# A nanobody against a Halomonas phage tail assembly protein

The nanobody covers a patch of strands and loops on the Halomonas phage tail assembly protein, where exposed backbone and hydrophobic side chains lie beside acidic residues. Nothing was measured at the bench: all structures and effects are computed predictions.

Target sequence: MDEHGTPEYLTYSGDGHCDIELDRMVTLASGVEVGALRMREPTVEDQVRHDEAKGSEAAKEIATMAHLCEMSPDDIKRLPLKSYKRLQEAYQGFLL

Starting nanobody: EVQLVESGGGLVQAGGSLRLSCVASGIDISSVIMAWYRQPPGNERDWVATIVGRSTYYADSVKGRFTVSRDNAKNTLYLQMNSLEPEDTATYYCWDHRNEIWGQGTLVTVSS

Predicted starting complex, target first:
């Protein structure tokens, strides 16, 4: 999981964030274009919020990813699936 | 309350340079996606540049001429504009993506 197992597009920082390089530029709902996203480390409170949320498991996961990345659920829904999979990998890397 | 205040606009000759500032209050700009937009007279706002983490991204029309940066200690976002062209004439806005907040804008006029 470290330098031998961590994908090159994920960079975990000592301040509790992961920088996630995307394979292409993406346009967020506002028209902002980015080629990278930043996820903060999930907390127990984030997990409780997820577990108590209403909706499908997919909708709950999207809301969680949006919250951790300082984005909206609409921003997440507009991502290519390949970009979204990188967010999922980043999240899993915090859990080890 | 989140507020963004742009400054540094003005009249400049083609080929000149300006540095715009956006002072933020009520948020820590180091943790959010920040952007610059511009609105040419009579037109819609267009995306200019984004900063997220340590990464910066630019519209094709400004790439190589404009540089976005931030000073976290001053909670200030900058846009360095070099080799200005008349087509760069616009009101420039700072954007806080998380809170969906615009600044009030600063006018840049580039004369030929």
């Amino acid at each position: 999981m470290d330098e031998h197992g961590t994908p090159e597009y994920l960079t975990y920082s000592g301040d509790g964030h992961c920088d996630i390089e995307l394979d292409r530029m993406v346009t967020l709902a506002s028209g902002v274009e980015v080629g990278a996203l930043r996820m903060r480390e999930p907390t127990v409170e984030d997990q409780v919020r997820h577990d108590e949320a209403k909706g499908s498991e997919a909708a709950k996961e999207i809301a969680t990813m949006a919250h951790l990345c300082e984005m909206s659920p609409d921003d997440i829904k507009r991502l290519p699936l390949k970009s979204y999979k990188r967010l999922q990998e980043a999240y899993q890397g915090f859990l080890l | 309350e989140v507020q963004l205040v742009e400054s540094g606009g003005g009249l400049v000759q083609a080929g000149g340079s300006l540095r715009l500032s956006c002072v933020a209050s009520g948020i820590d700009i180091s943790s959010v996606i920040m952007a610059w937009y511009r609105q040419p007279p009579g037109n819609e706002r267009d995306w200019v540049a984004t900063i997220v983490g340590r990464s910066t991204y630019y519209a094709d029309s400004v790439k190589g001429r404009f540089t976005v940066s931030r000073d976290n200690a001053k909670n200030t976002l900058y846009l360095q504009m070099n080799s200005l062209e008349p087509e760069d004439t616009a009101t420039y806005y700072c954007w806080d993506h998380r809170n969906e907040i615009w600044g009030q804008g600063t006018l840049v006029t580039v004369s030929s």

Numbering is sequential along each chain and follows no antibody scheme. Substitutions and the residues they replace belong to the binder, and their contact partners belong to the target. Each mutant is built from, and compared with, the best design so far, called the incumbent.

## The edge of CDR3

E100Y replaces a glutamate that has no steady target contact. It is predicted to produce tighter binding and is carried forward. Tyr100 only grazes target Ala29, Ser72 and Asp75, while a backbone hydrogen bond appears between binder Ser30 and target Arg38. Removing a negative charge near Asp75 may help.

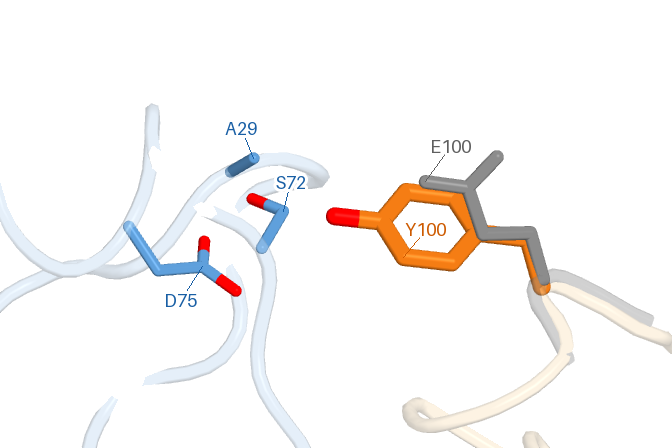
E100Y beside target Ala29, Ser72 and Asp75, with the old side chain gray, the new one orange and target residues blue. Throughout, dashed lines are the polar contacts of just the one model drawn; the description keeps to bonds found in a majority of the models.

## CDR2 along the target strand

G53E+Y57N alters a glycine that brushes target Asp19 and Arg38, and a tyrosine that lies against Met25 and Val34 to Ala36, hydrogen bonding to the Gly35 and Ala36 backbone. Against the incumbent, predicted binding is far weaker. No reliable complex emerges, and either substitution could be responsible.

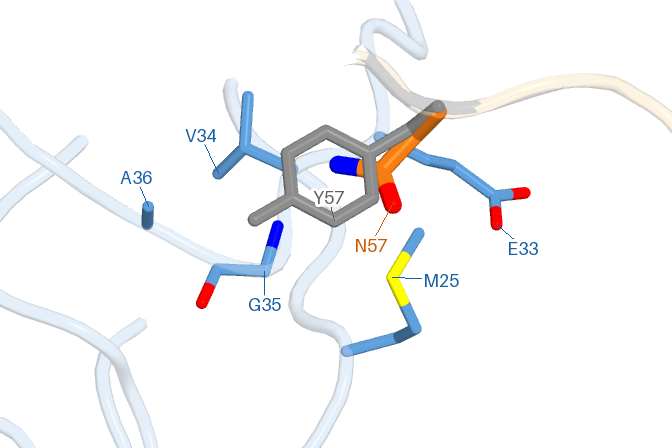
Y57N, laid onto the earlier pose, with target Met25 and Glu33 to Ala36.

V52A shortens a valine resting on target Val34, Ala36 and Leu37. With it, the modelled hold loosens sharply, and the binder's placement becomes uncertain. Alanine is probably too small to cover this hydrophobic patch.

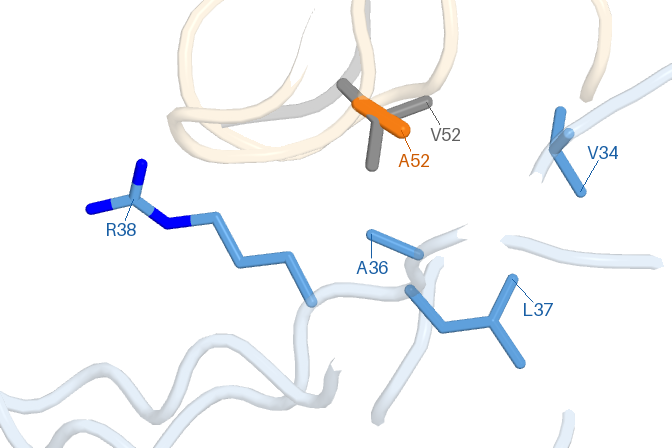
V52A with target Val34, Ala36, Leu37 and Arg38.

S55P+Y57W changes a serine that skims target Ala36, along with the tyrosine on the strand. The pair produces much weaker predicted binding, without a dependable pose. Proline could distort the loop or tryptophan could crowd the strand, but the effects are not separable.

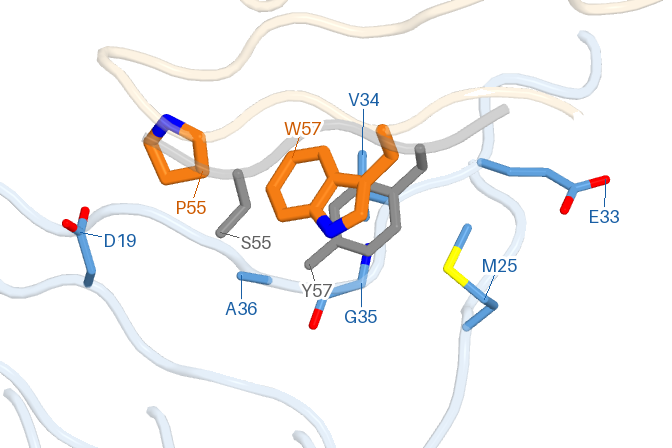
S55P and Y57W with target Asp19, Met25 and Glu33 to Ala36.

V52A+G53R+Y100R removes the valine on the hydrophobic patch, the glycine near target Arg38 and the tyrosine near Asp75. Next to the incumbent, it is computed to bind far more weakly, with no convincing arrangement. V52A alone does the same, so little can be inferred about the arginines.

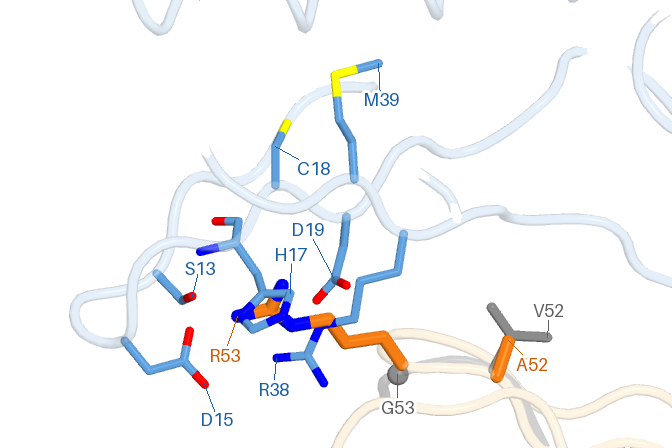
V52A and G53R, laid onto the earlier pose, with target residues including His17, Asp19 and Arg38.

## Polar contacts in CDR2 and CDR3

R98S replaces an arginine that lies against target Glu70 and forms a salt bridge with it. The predicted hold becomes much looser, and no pose is well defined. Losing this contact plausibly matters in the present sequence context.

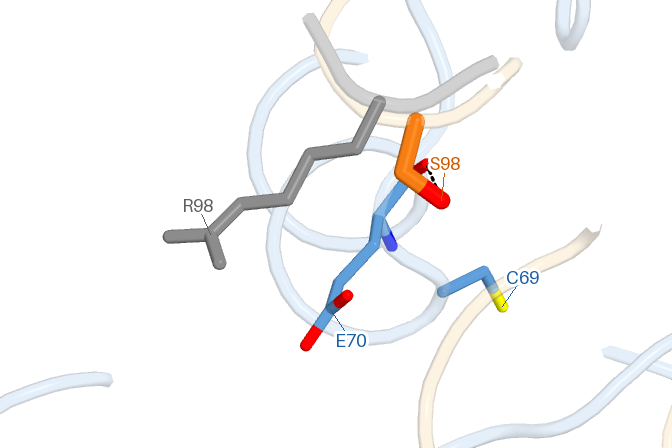
R98S with target Cys69 and Glu70.

S55D puts a carboxylate where serine only just reaches target Ala36. What it produces is far weaker modelled binding, with no trustworthy complex. So marginal a contact does not explain the size of the loss.

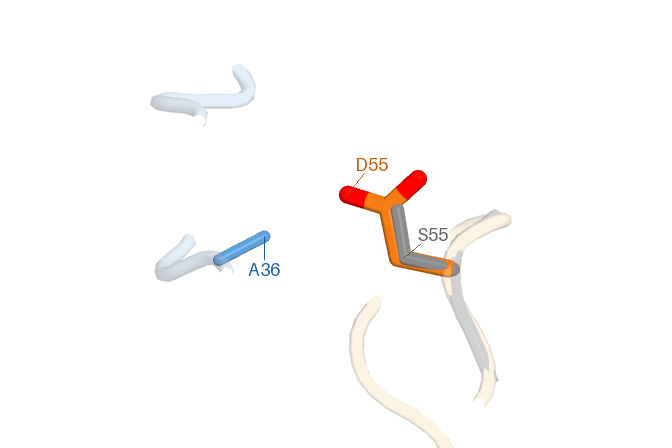
S55D, laid onto the earlier pose, with target Ala36.

Y57H+H97N+Y100D changes the strand tyrosine, the edge tyrosine and a histidine that sits on target Leu28 and hydrogen bonds to Asp75. Predicted binding falls far below the incumbent's. The docking is unresolved, and the loss cannot be apportioned from this mutant.

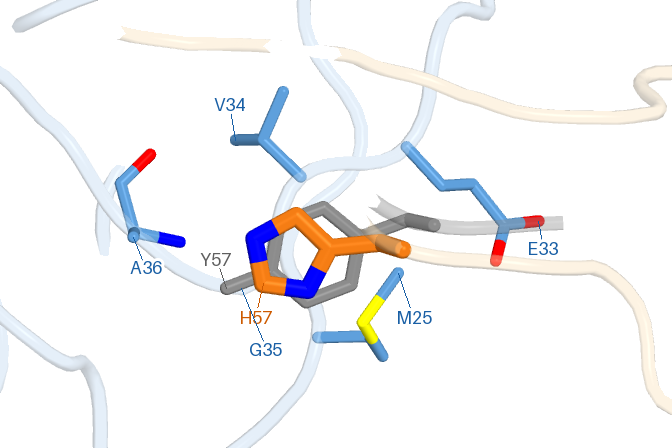
Y57H with target Met25 and Glu33 to Ala36.

Y57D exchanges the ring lying on target Met25 and Val34 to Ala36 for a short acid. The computed hold is about unchanged, and the incumbent stays. Asp57 keeps contact with Met25 and Val34 and the bond to the Gly35 backbone, while binder Tyr100 settles against target Ser30. The ring at position 57 appears dispensable.

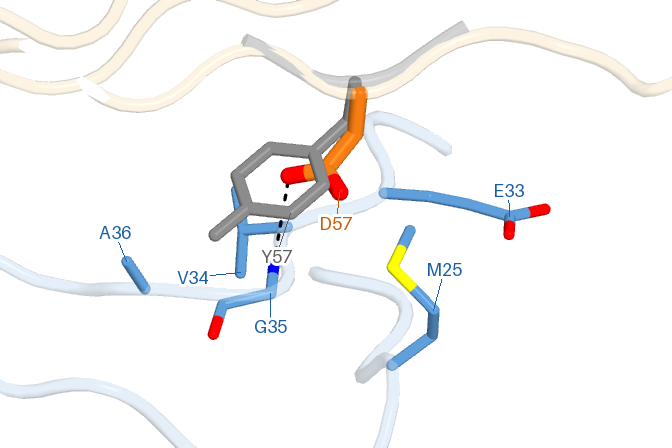
Y57D with target Met25 and Glu33 to Ala36.

## CDR3 near target Glu70 and Asp75

H97G deletes the side chain that touches target Leu28 and bonds to Asp75. It produces weaker predicted binding. Gly97 merely brushes Glu70 and Met71. Binder Tyr100 takes over the bond to Asp75, and binder Trp47 and Trp95 gain contact with target Val32, but this apparently does not make up for the missing histidine.

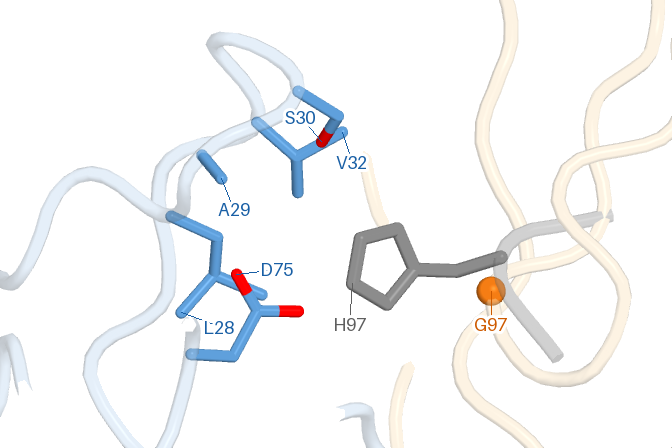
H97G with target Leu28, Ala29, Ser30, Val32 and Asp75.

Y100D replaces the tyrosine that grazes target Ala29, Ser72 and Asp75. Relative to the incumbent, modelled binding is far weaker, and no clear pose remains. Repulsion from Asp75 is plausible, although the starting design docks with glutamate here, so charge may be only part of the reason.

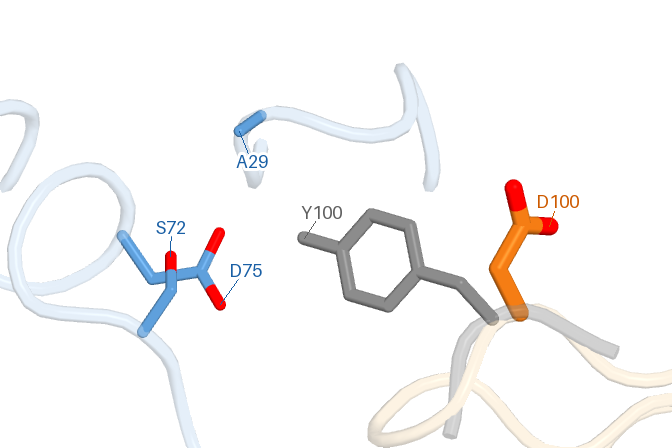
Y100D with target Ala29, Ser72 and Asp75.

R98E reverses the charge of the residue paired with target Glu70. The predicted hold loosens. Glu98 still lies against Glu70, bringing like charges together, which probably carries a cost. The contacts do not explain why this loss is smaller than that of R98S.

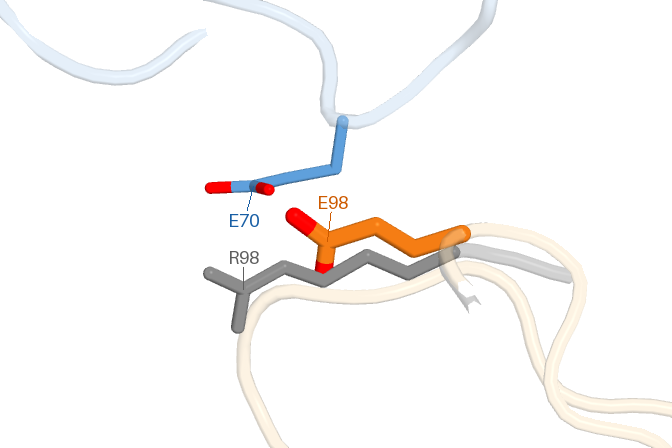
R98E with target Glu70.

## The hydrophobic center and its margins

I33H+T50L+Y57T changes the isoleucine on target Met71, the strand tyrosine and a threonine that touches Val32 and Val34 and bonds to the Glu33 backbone. The result is much weaker predicted binding, with the binder not reliably placed. Leucine lacks the threonine hydroxyl and histidine is more polar than isoleucine, but no single cause is isolated.

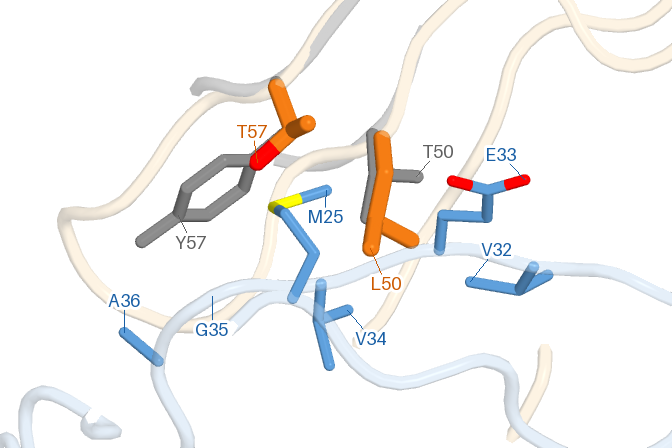
T50L and Y57T, laid onto the earlier pose, with target Met25 and Val32 to Ala36.

T50Y alone enlarges the threonine bonded to the target Glu33 backbone. Against the incumbent, computed binding is far weaker, and no credible pose is found. The position probably needs a small hydroxyl-bearing side chain that fits close to the strand.

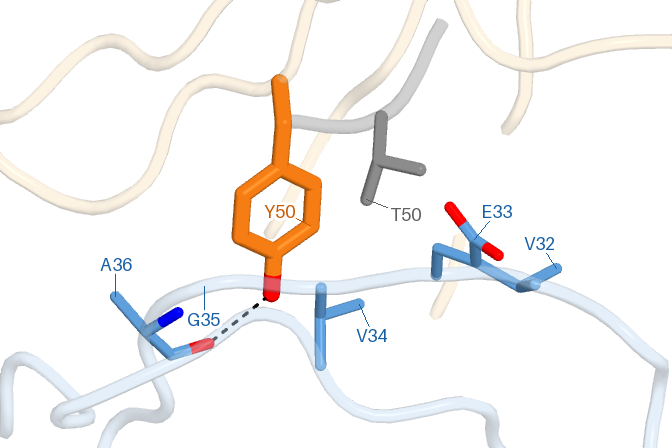
T50Y with target Val32 to Ala36.

R54E+Y100H alters two peripheral residues, one skimming target Asp19 and the other Ala29, Ser72 and Asp75. The modelled hold loosens greatly, leaving the pose undetermined. Glu54 might repel Asp19, though the lost tyrosine could equally be responsible.

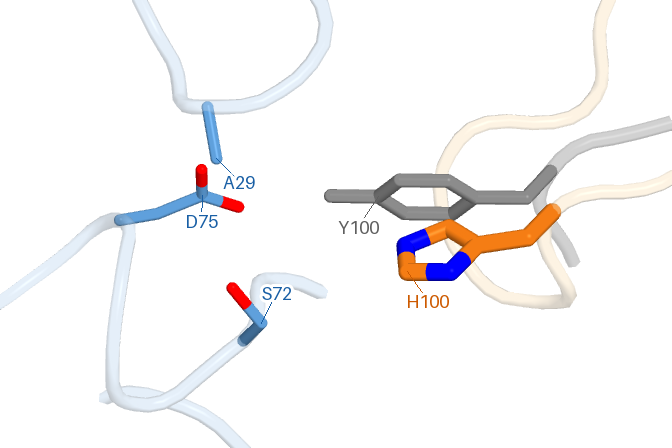
Y100H with target Ala29, Ser72 and Asp75.

## Contacts across all three loops

S31V+Y57S+R98S replaces a serine brushing target His17 and Glu70, the strand tyrosine and the arginine paired with Glu70. It produces tighter predicted binding and becomes the incumbent. Val31 remains peripheral, Ser57 keeps Met25 and the Gly35 backbone bond, and Ser98 touches Glu70 and bonds to its backbone. Binder Trp47 and His97 gain contact with target Val32, while binder Thr50 loses Val34. Since R98S alone is strongly unfavorable, the accompanying substitutions may permit a slightly different seating that needs no salt bridge.

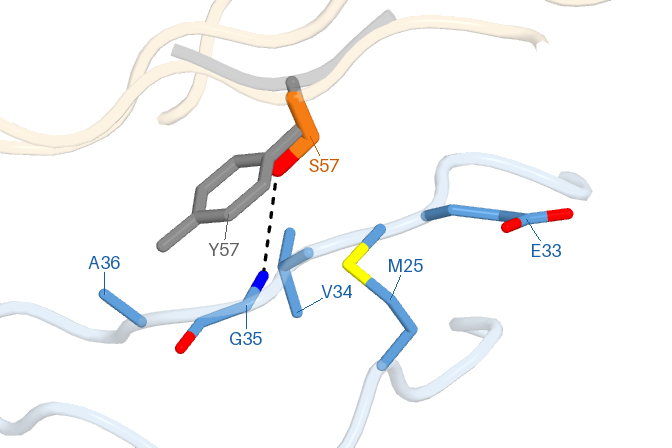
Y57S with target Met25 and Glu33 to Ala36.

V31S+S57Y+Y100R reverts the valine near target His17 and the serine on Met25, and replaces the tyrosine now resting on target Ser30. Compared with the new incumbent, predicted binding is far weaker, with no settled pose. This is the earlier R98S mutant plus Y100R, consistent with Ser98 depending on Val31, Ser57 or both, although Arg100 may also contribute.

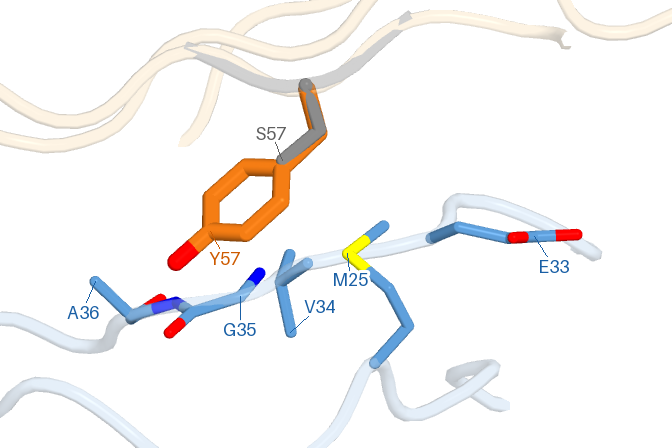
S57Y, laid onto the earlier pose, with target Met25 and Glu33 to Ala36.

I33L+S57I+S98G changes the isoleucine on target Met71 and the serines bonded to the Gly35 and Glu70 backbone. The computed hold slackens sharply, and the complex is poorly defined. Both hydroxyls go as the shape against Met71 changes, and any of these could matter.

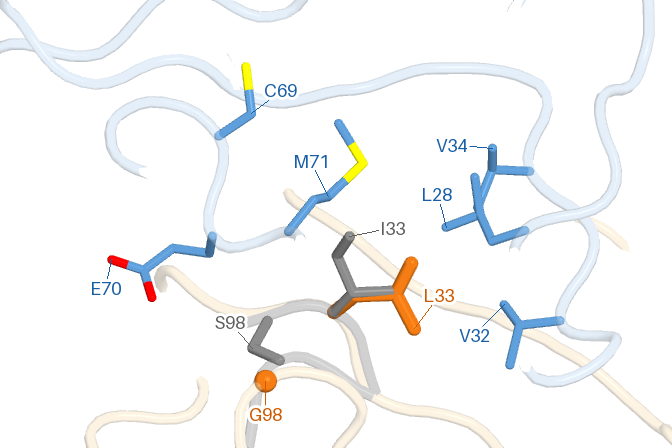
I33L and S98G, laid onto the earlier pose, with target residues including Val32, Glu70 and Met71.

## CDR2 near target Asp19 and Arg38

G53S+R54K replaces the glycine brushing target Asp19 and Arg38, and an arginine that in this incumbent sits close to the like-charged Arg38. The pair produces tighter predicted binding and is kept. Ser53 hydrogen bonds to Asp19 and lies against Arg38, while Lys54 has no steady contact. Binder Val31 now meets target Arg38, and binder Arg70 is no longer close to it. The new bond and reduced repulsion probably both help, though neither substitution is tested alone.

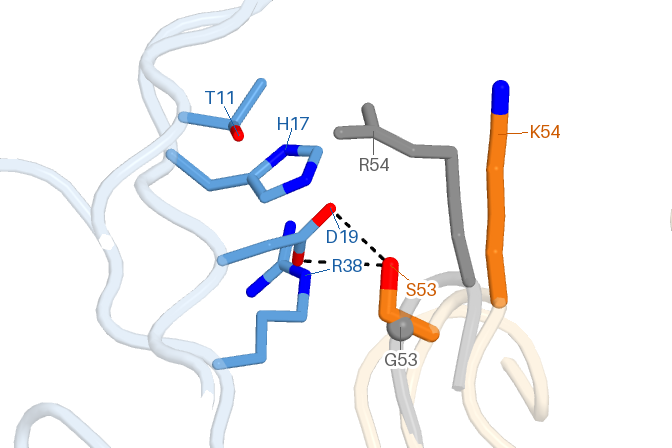
G53S and R54K with target Thr11, His17, Asp19 and Arg38.

## The interface as a whole

The best design overall carries S31V+G53S+R54K+Y57S+R98S+E100Y. It is predicted to bind far better than the starting nanobody, and its interface is modelled with confidence.

Final nanobody: EVQLVESGGGLVQAGGSLRLSCVASGIDISVVIMAWYRQPPGNERDWVATIVSKSTSYADSVKGRFTVSRDNAKNTLYLQMNSLEPEDTATYYCWDHSNYIWGQGTLVTVSS

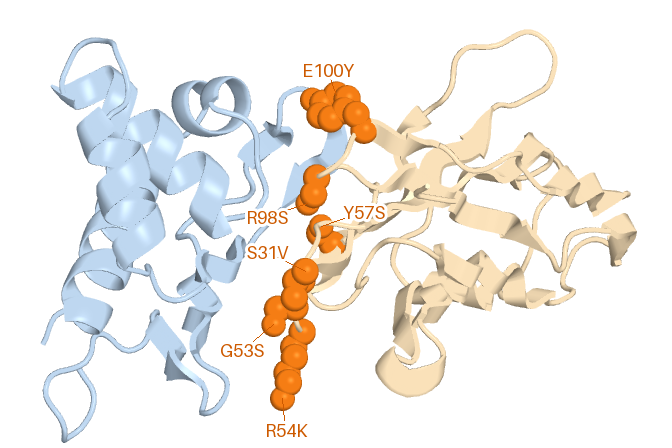
The final complex, with the target pale blue, the binder pale orange and side chains that differ from the start as orange spheres.

The predictions favor hydrophobic cover at the center of the site: binder Val52 on target Val34 and Leu37, binder Ile33 on target Met71, and framework Tyr37 and Trp47 on target Val32. Binder His97 combines packing on target Leu28 and Val32 with hydrogen bonds to Ser30 and Asp75, and binder Trp95 and Tyr100 also lie against target Ser30.

Around this center, they favor small hydrogen-bonding side chains. In the final model, binder Thr50 and Ser57 bond to the target Glu33 backbone, binder Ser53 to target Asp19, and binder Ser98 to the target Glu70 backbone. Serine at 98 is favored only alongside Val31 and Ser57, and without that pair arginine is preferred.

The predictions disfavor shrinking binder Val52 or His97, adding bulk at position 50, and placing aspartate at 55 or 100 or glutamate at 98. More tentatively, they favor keeping the binder's positive charges away from target Arg38.